Interviewer: The target is a YCII-related domain-containing protein, or possibly one domain of it, with this sequence: MTQYLMSVLNDADTRATEAEAAAIDVFNAKMRADGHWVFAGGLAAPGSATVVDARDGQPVFTDGPYLESKEHIVGFWIVEAAHLDEALRLAAAGSKACNRRVELRPFLGA

The starting minibinder is: DDLEEFEEAIEEAFDNFYEAMEIAISNILDDAEAEEEEAGEELTEEEAEERREDVVDLLVIAINIVFNYFMNRLLEILEEFQ

Modelled complex:
């Protein structure tokens, strides 16, 4: 089994509707039942981010996201799948459930 | 008035329930179709029955989840109307 990050993009500025929230919960339940679930979570808005750089010894803290962009992630899943084709199917199902684009990216060293 | 707002909230809860149920069922059936295409092989009668049972089990789970969202929303509306 290889682990993948499924990053949810901010295709809309509005919060998930009740139908989307329910569909996400159904998708999560299926991931758990099928043995694909590792972890998932929603993320706070980019304005809540802090960039930390301590490479030169003294930490530097910069408010906001590291990249100013209209596009950012709003949540993610970490899933296990036997093959890329299966992971792509899971990402498609997740994309339908949350009504947003999902970026699928394998973990290194799997 | 307060009664009209209550009635509109109840109607919205039913609309959301119907939409959520349609989406959840559609997603399960679509995913089952995609999984079948991924496999690419003809199934024995036993394998086909097992797959159908798995789909039904998922539909039962989905129905329970969506119904719980609906019931919780109805209870909230009643609490707010008091």
């Amino acid at each position: 089994m290889t682990q993948y990050l499924m990053s949810v993009l901010n295709d809309a500025d509005t919060r998930a509707t009740e139908a989307e929230a329910a569909a996400i919960d159904v998708f999560n339940a299926k991931m758990r039942a099928d043995g694909h679930w590792v972890f998932a979570g929603g993320l706070a808005a980019p304005g809540s981010a802090t960039v930390v750089d301590a490479r030169d010894g003294q930490p530097v803290f910069t408010d906001g996201p590291y990249l100013e962009s209209k596009e950012h992630i709003v949540g993610f899943w970490i899933v296990e799948a036997a093959h890329l084709d299966e992971a792509l199917r899971l990402a498609a199902a997740g994309s339908k459930a949350c009504n947003r684009r999902v970026e699928l990216r394998p973990f290194l060293g799997a | 008035d307060d009664l009209e707002e209550f009635e509109e909230a109840i109607e919205e809860a039913f609309d959301n329930f119907y939409e959520a149920m349609e989406i959840a069922i559609s997603n399960i059936l679509d995913d089952a179709e995609a999984e079948e295409e991924e496999a690419g092989e003809e199934l024995t009668e036993e394998e086909a029955e097992e797959r159908r049972e798995d789909v039904v089990d998922l539909l039962v789970i989905a129905i329970n989840i969506v119904f719980n969202y609906f019931m919780n929303r109805l209870l909230e509306i009643l609490e707010e109307f008091q």

Designer: All the structures and outcomes here come from computation, not from measurement.

Interviewer: The first trial is D31->N. Binder D31, on the first helix, forms salt bridges with target K30 and R89. Is the variant predicted to bind more tightly than the starting design, our baseline?

Designer: No, predicted binding is weaker, and the variant has no reliable placement on the target. Asparagine is about the same size but neutral, so the lost charge probably matters.

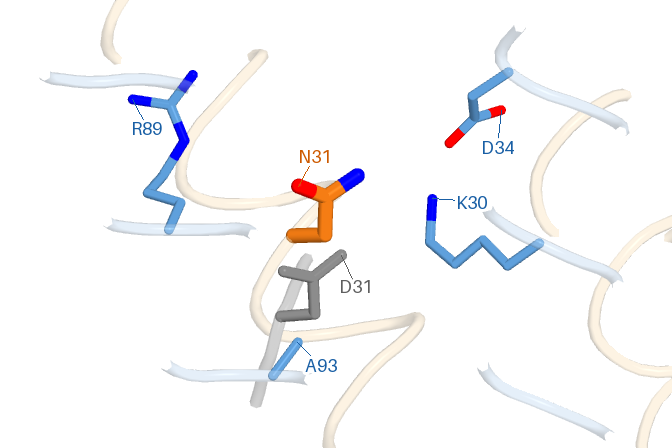
D31->N beside target K30, D34, R89 and A93, with the old side chain gray, the new one orange and the target's residues blue. The close-ups each come from a single predicted structure, whose polar contacts are dashed; the text counts only contacts that most of the models share.

Interviewer: Consider V66->F, on the second helix, where the valine only grazes target A22. Does it raise, lower or preserve predicted binding?

Designer: It preserves it, so the baseline stays. The ring lies against target A22, A23 and V26, but salt bridges from binder D30 to target K96 and binder D31 to target R89 disappear. The gains and losses may cancel.

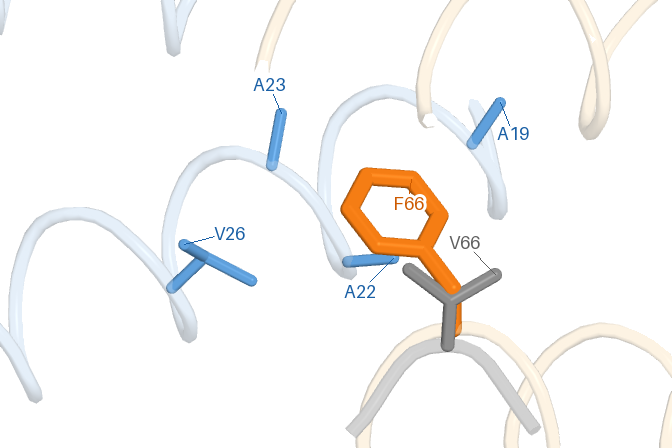
V66->F with target A19, A22, A23 and V26.

Interviewer: Binder A24, on the first helix, just brushes target V26. Before I order A24->K, is it expected to hurt binding?

Designer: Yes, predicted binding suffers badly, and no convincing complex emerges. A long, charged lysine likely finds too little room beside that hydrophobic valine.

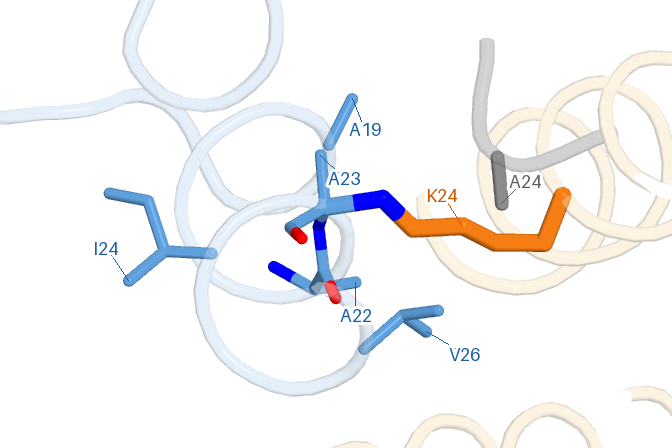
A24->K with target A19, A22, A23, I24 and V26.

Interviewer: Binder N27 rests against target K96. If I drop N27->S from the panel, do I miss a better binder?

Designer: No, drop it; predicted binding declines. The variant's position on the target is uncertain, but serine may be too short to maintain the contact.

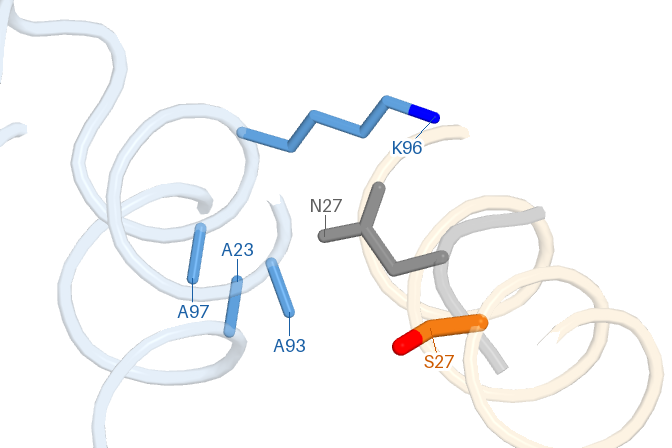
N27->S with target A23, A93, K96 and A97.

Interviewer: Back to binder D31 and its salt bridges with target K30 and R89. Does D31->E make a better or a worse binder?

Designer: A worse one, by prediction, with no dependable bound arrangement. Glutamate keeps the charge but reaches farther. Since asparagine also loses ground, the site seems to need both aspartate's charge and its length.

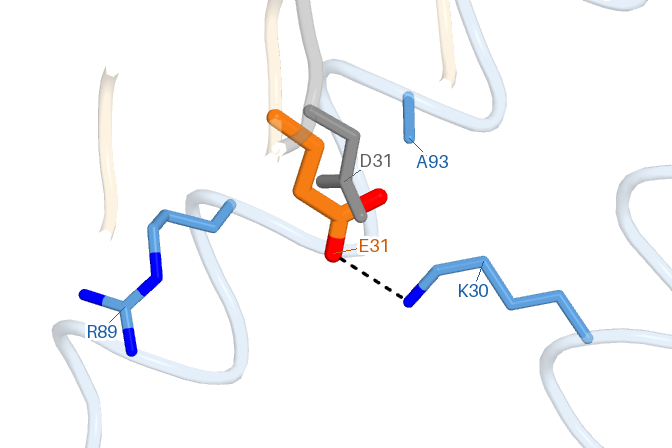
D31->E with target K30, R89 and A93.

Interviewer: Next is A24->M, again replacing the alanine that skims target V26. Is it predicted to bind more tightly than the baseline?

Designer: No, far more weakly, and the model cannot place it with confidence. Methionine is uncharged yet fares as poorly as lysine, which points to size as the shared problem.

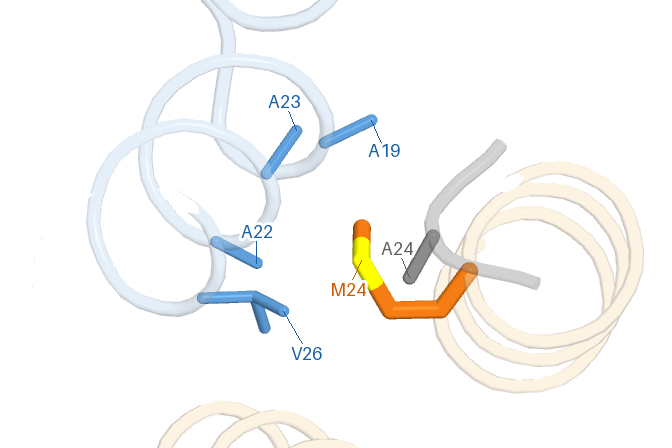
A24->M with target A19, A22, A23 and V26.

Interviewer: Binder A62, on the second helix, sits against target V26. Does A62->Y raise, lower or preserve predicted binding?

Designer: It lowers it sharply, leaving no trustworthy complex. Alanine lets a helix approach closely, and a tyrosine ring would probably hold it away from the valine.

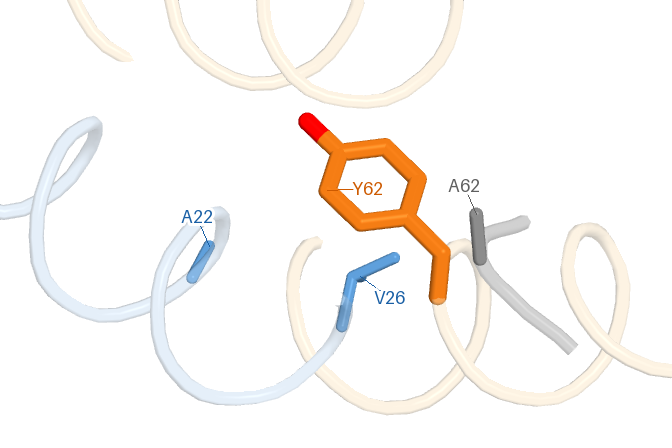
A62->Y with target A22 and V26.

Interviewer: On the first helix, binder A20 meets target A19. Should I expect A20->Y to hurt binding?

Designer: Yes, predicted binding suffers greatly, and the docking becomes uncertain. Two alanines in contact suggest a close fit with little space for a ring.

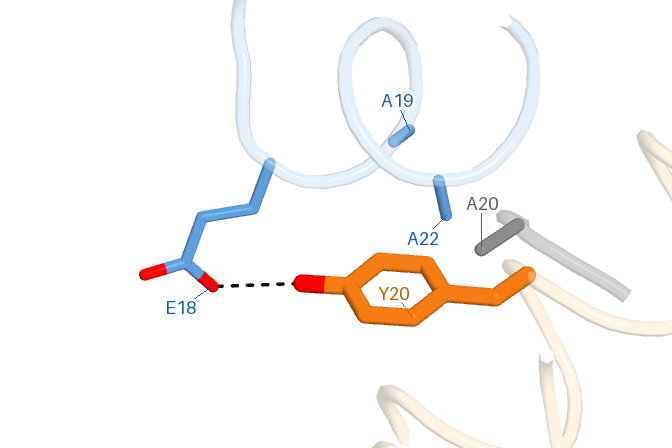
A20->Y with target E18, A19 and A22.

Interviewer: Binder E35 leans on target R89. Would skipping E35->Y mean missing a better binder?

Designer: No, it is predicted to bind about the same, so we keep the baseline. The tyrosine makes no lasting target contact, and binder A34 loses touch with target R89, while binder N27 gains a hydrogen bond to the backbone of target A93. The glutamate appears dispensable.

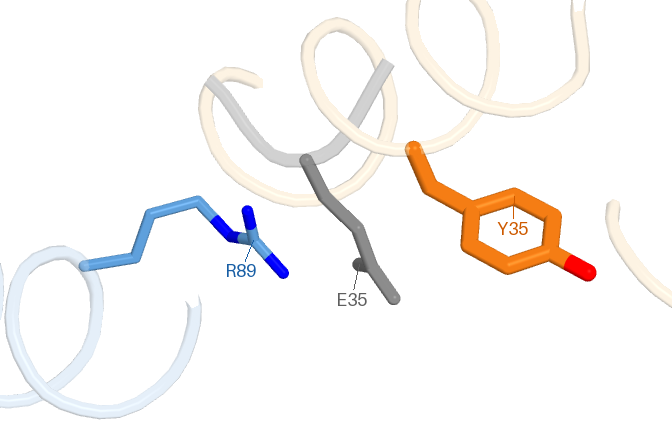
E35->Y with target R89.

Interviewer: Binder I65, on the second helix, lies against target D25 and V26. Does I65->Y give a better or a worse binder?

Designer: A much worse one in the prediction, without a credible placement. The compact, branched isoleucine presumably fits this surface in a way that a long, flat ring cannot.

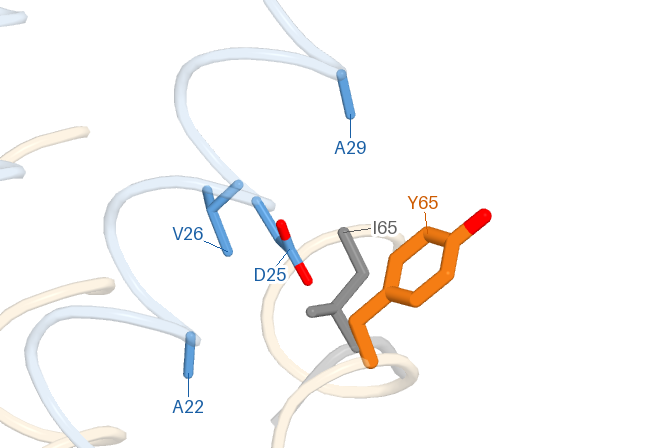
I65->Y, with the variant laid onto the baseline's pose, beside target A22, D25, V26 and A29.

Interviewer: Now N27->D, at the binder asparagine touching target K96. Is predicted binding tighter than the baseline's?

Designer: No, it is weaker, and no reliable complex forms in the model. A salt bridge to the lysine looks plausible on paper, but both aspartate and serine lack asparagine's amide, which may be what the site needs.

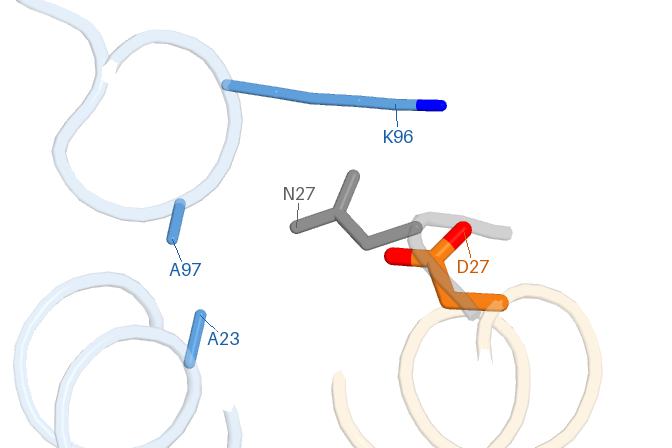
N27->D with target A23, K96 and A97.

Interviewer: Binder Y69 covers target A21, A22 and D25, and hydrogen-bonds to that aspartate. Does Y69->F raise, lower or preserve predicted binding?

Designer: It lowers it greatly, and the binder's position becomes doubtful. Only the hydroxyl is removed, so its bond to target D25 is likely an important anchor.

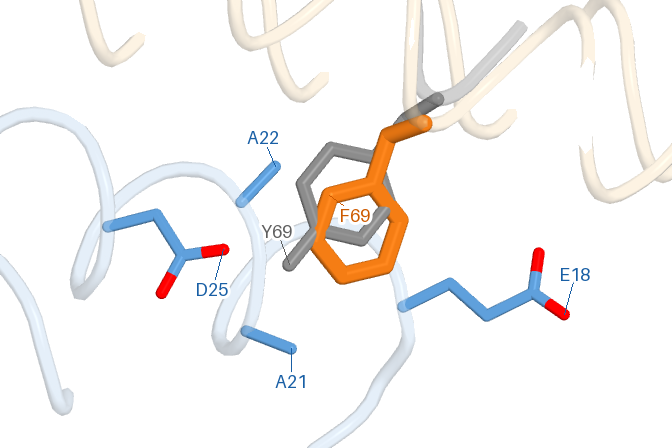
Y69->F with target E18, A21, A22 and D25.

Interviewer: Binder E19, on the first helix, touches target A19. Before E19->K goes on the order sheet, is it expected to hurt?

Designer: No, it helps predicted binding and becomes the baseline. The lysine hardly reaches target A19, but binder N16 now meets that residue, binder I23 reaches target K96, and binder N27 hydrogen-bonds to the backbone of target A93. The charge reversal may ease repulsion between an acidic binder and an acidic stretch of the target that includes E18.

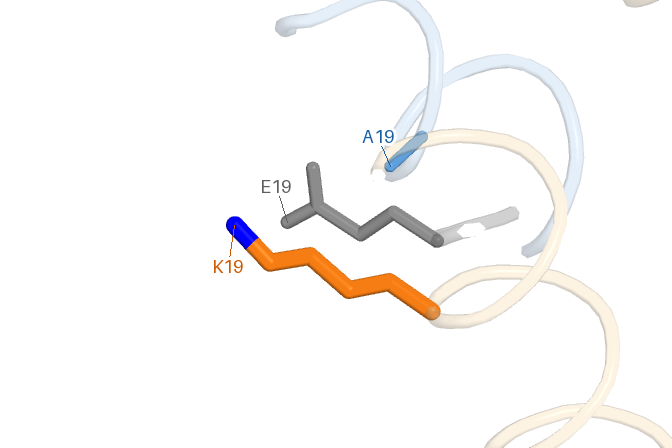
E19->K with target A19.

Interviewer: In this baseline, binder N16 rests on target A19. Would leaving out N16->D cost me a better binder?

Designer: No, leave it out; predicted binding declines. Aspartate keeps the same contact, so the contacts don't explain the drop. Added negative charge near target E18 is a possible cause.

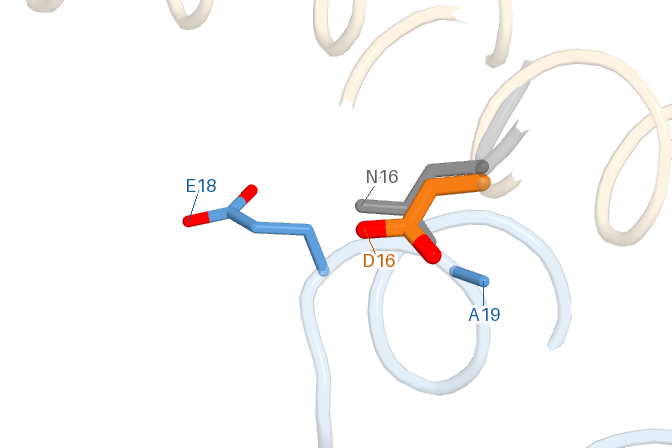
N16->D with target E18 and A19.

Interviewer: Binder A24 now sits against target V26. Does A24->S make a better or a worse binder?

Designer: A far better one, by prediction, and it joins E19->K in the baseline. Serine stays small, unlike lysine and methionine, and still touches target V26. That may be why it fits, but the unchanged contacts don't account for so large a gain.

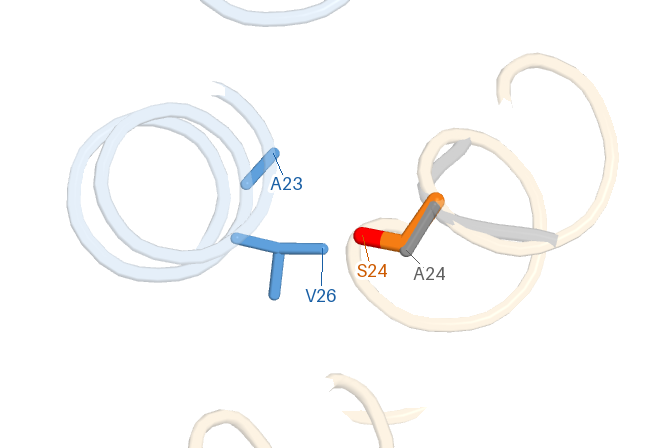
A24->S with target A23 and V26.

Interviewer: Binder F70, on the second helix, has only a glancing contact with target E18. Is F70->H predicted to bind more tightly than the baseline?

Designer: No, much more weakly. Histidine has no steady contact with the target, and binder N27 picks up one with target K96, which explains little. Perhaps the more hydrophobic phenylalanine helps hold the binder's own helices together.

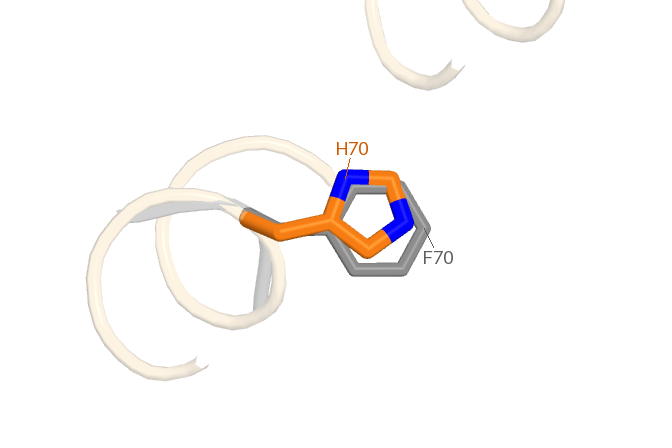
F70->H, with no target residue close enough to be drawn.

Interviewer: Consider A20->L, at the binder alanine facing target A19. Does it raise, lower or preserve predicted binding?

Designer: It lowers it a great deal. Leucine touches target A19 and A22, but the binder shifts, and its N16, I23 and S24 lose their contacts with target A19, K96 and V26, respectively. New salt bridges from binder D54 and D57 to target K30 don't compensate. As with tyrosine, bulk here seems to disrupt the fit.

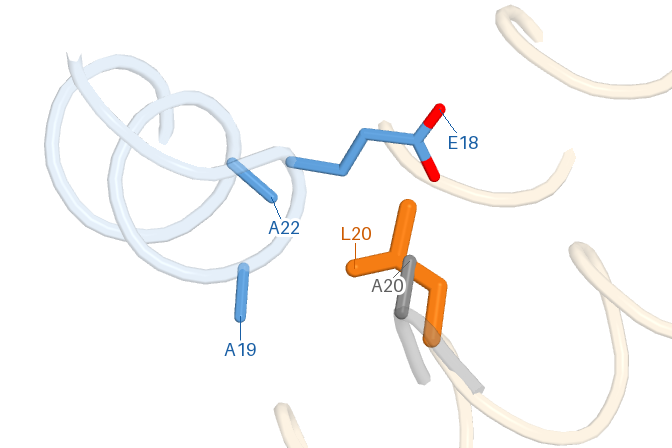
A20->L, with the old binder laid onto the new pose, beside target E18, A19 and A22.

Interviewer: Binder M71, on the second helix, makes no consistent contact with the target. Is M71->A expected to hurt binding?

Designer: No, it is essentially neutral in the prediction, and the baseline stands. Alanine makes no consistent contact either, so this position probably contributes little to the interface.

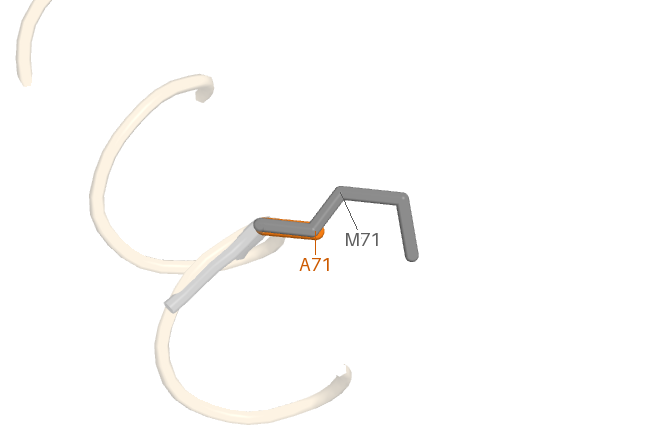
M71->A, with no target residue near enough to be shown.

Interviewer: Which design comes out best overall?

Designer: The one carrying E19->K + A24->S. It is predicted to bind far better than the start, with a confidently modelled interface. Its sequence is: DDLEEFEEAIEEAFDNFYKAMEISISNILDDAEAEEEEAGEELTEEEAEERREDVVDLLVIAINIVFNYFMNRLLEILEEFQ

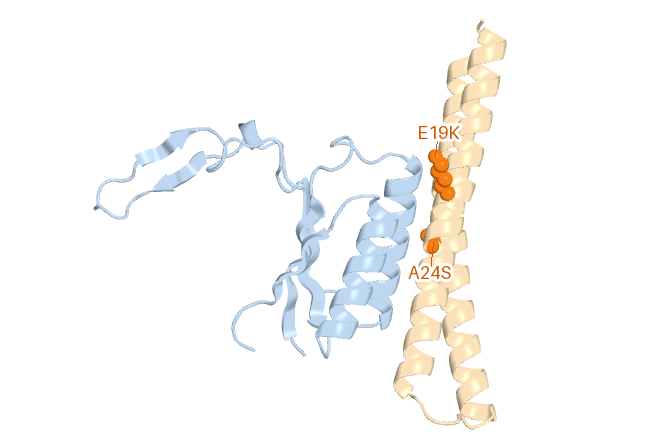
The whole final complex, with the target pale blue, the binder pale orange and the side chains changed by E19->K + A24->S as orange spheres.

Interviewer: So what does this target want from a binder?

Designer: The predictions favor a close fit against the target helix bearing A19, A22 and V26. That means small binder residues at 20, 24 and 62, with serine best among those tried at 24, and isoleucine over tyrosine at 65.

The favored polar contacts are specific: binder Y69 offers a hydroxyl to target D25, binder N27 bonds to the backbone of target A93, and binder D31 pairs with target K30. Binder D30 and E38 also form salt bridges, with target K96 and R89, though no trial tests them. Around the target's E18 and A19, the predictions prefer binder K19 and N16 to acidic residues, and phenylalanine to histidine at binder position 70.

They argue against adding bulk at the close contacts, removing the hydroxyl of binder Y69, or assuming that a similar side chain can replace binder N27 or D31. Binder positions 35, 66 and 71 tolerate the mutations tried, with no predicted gain.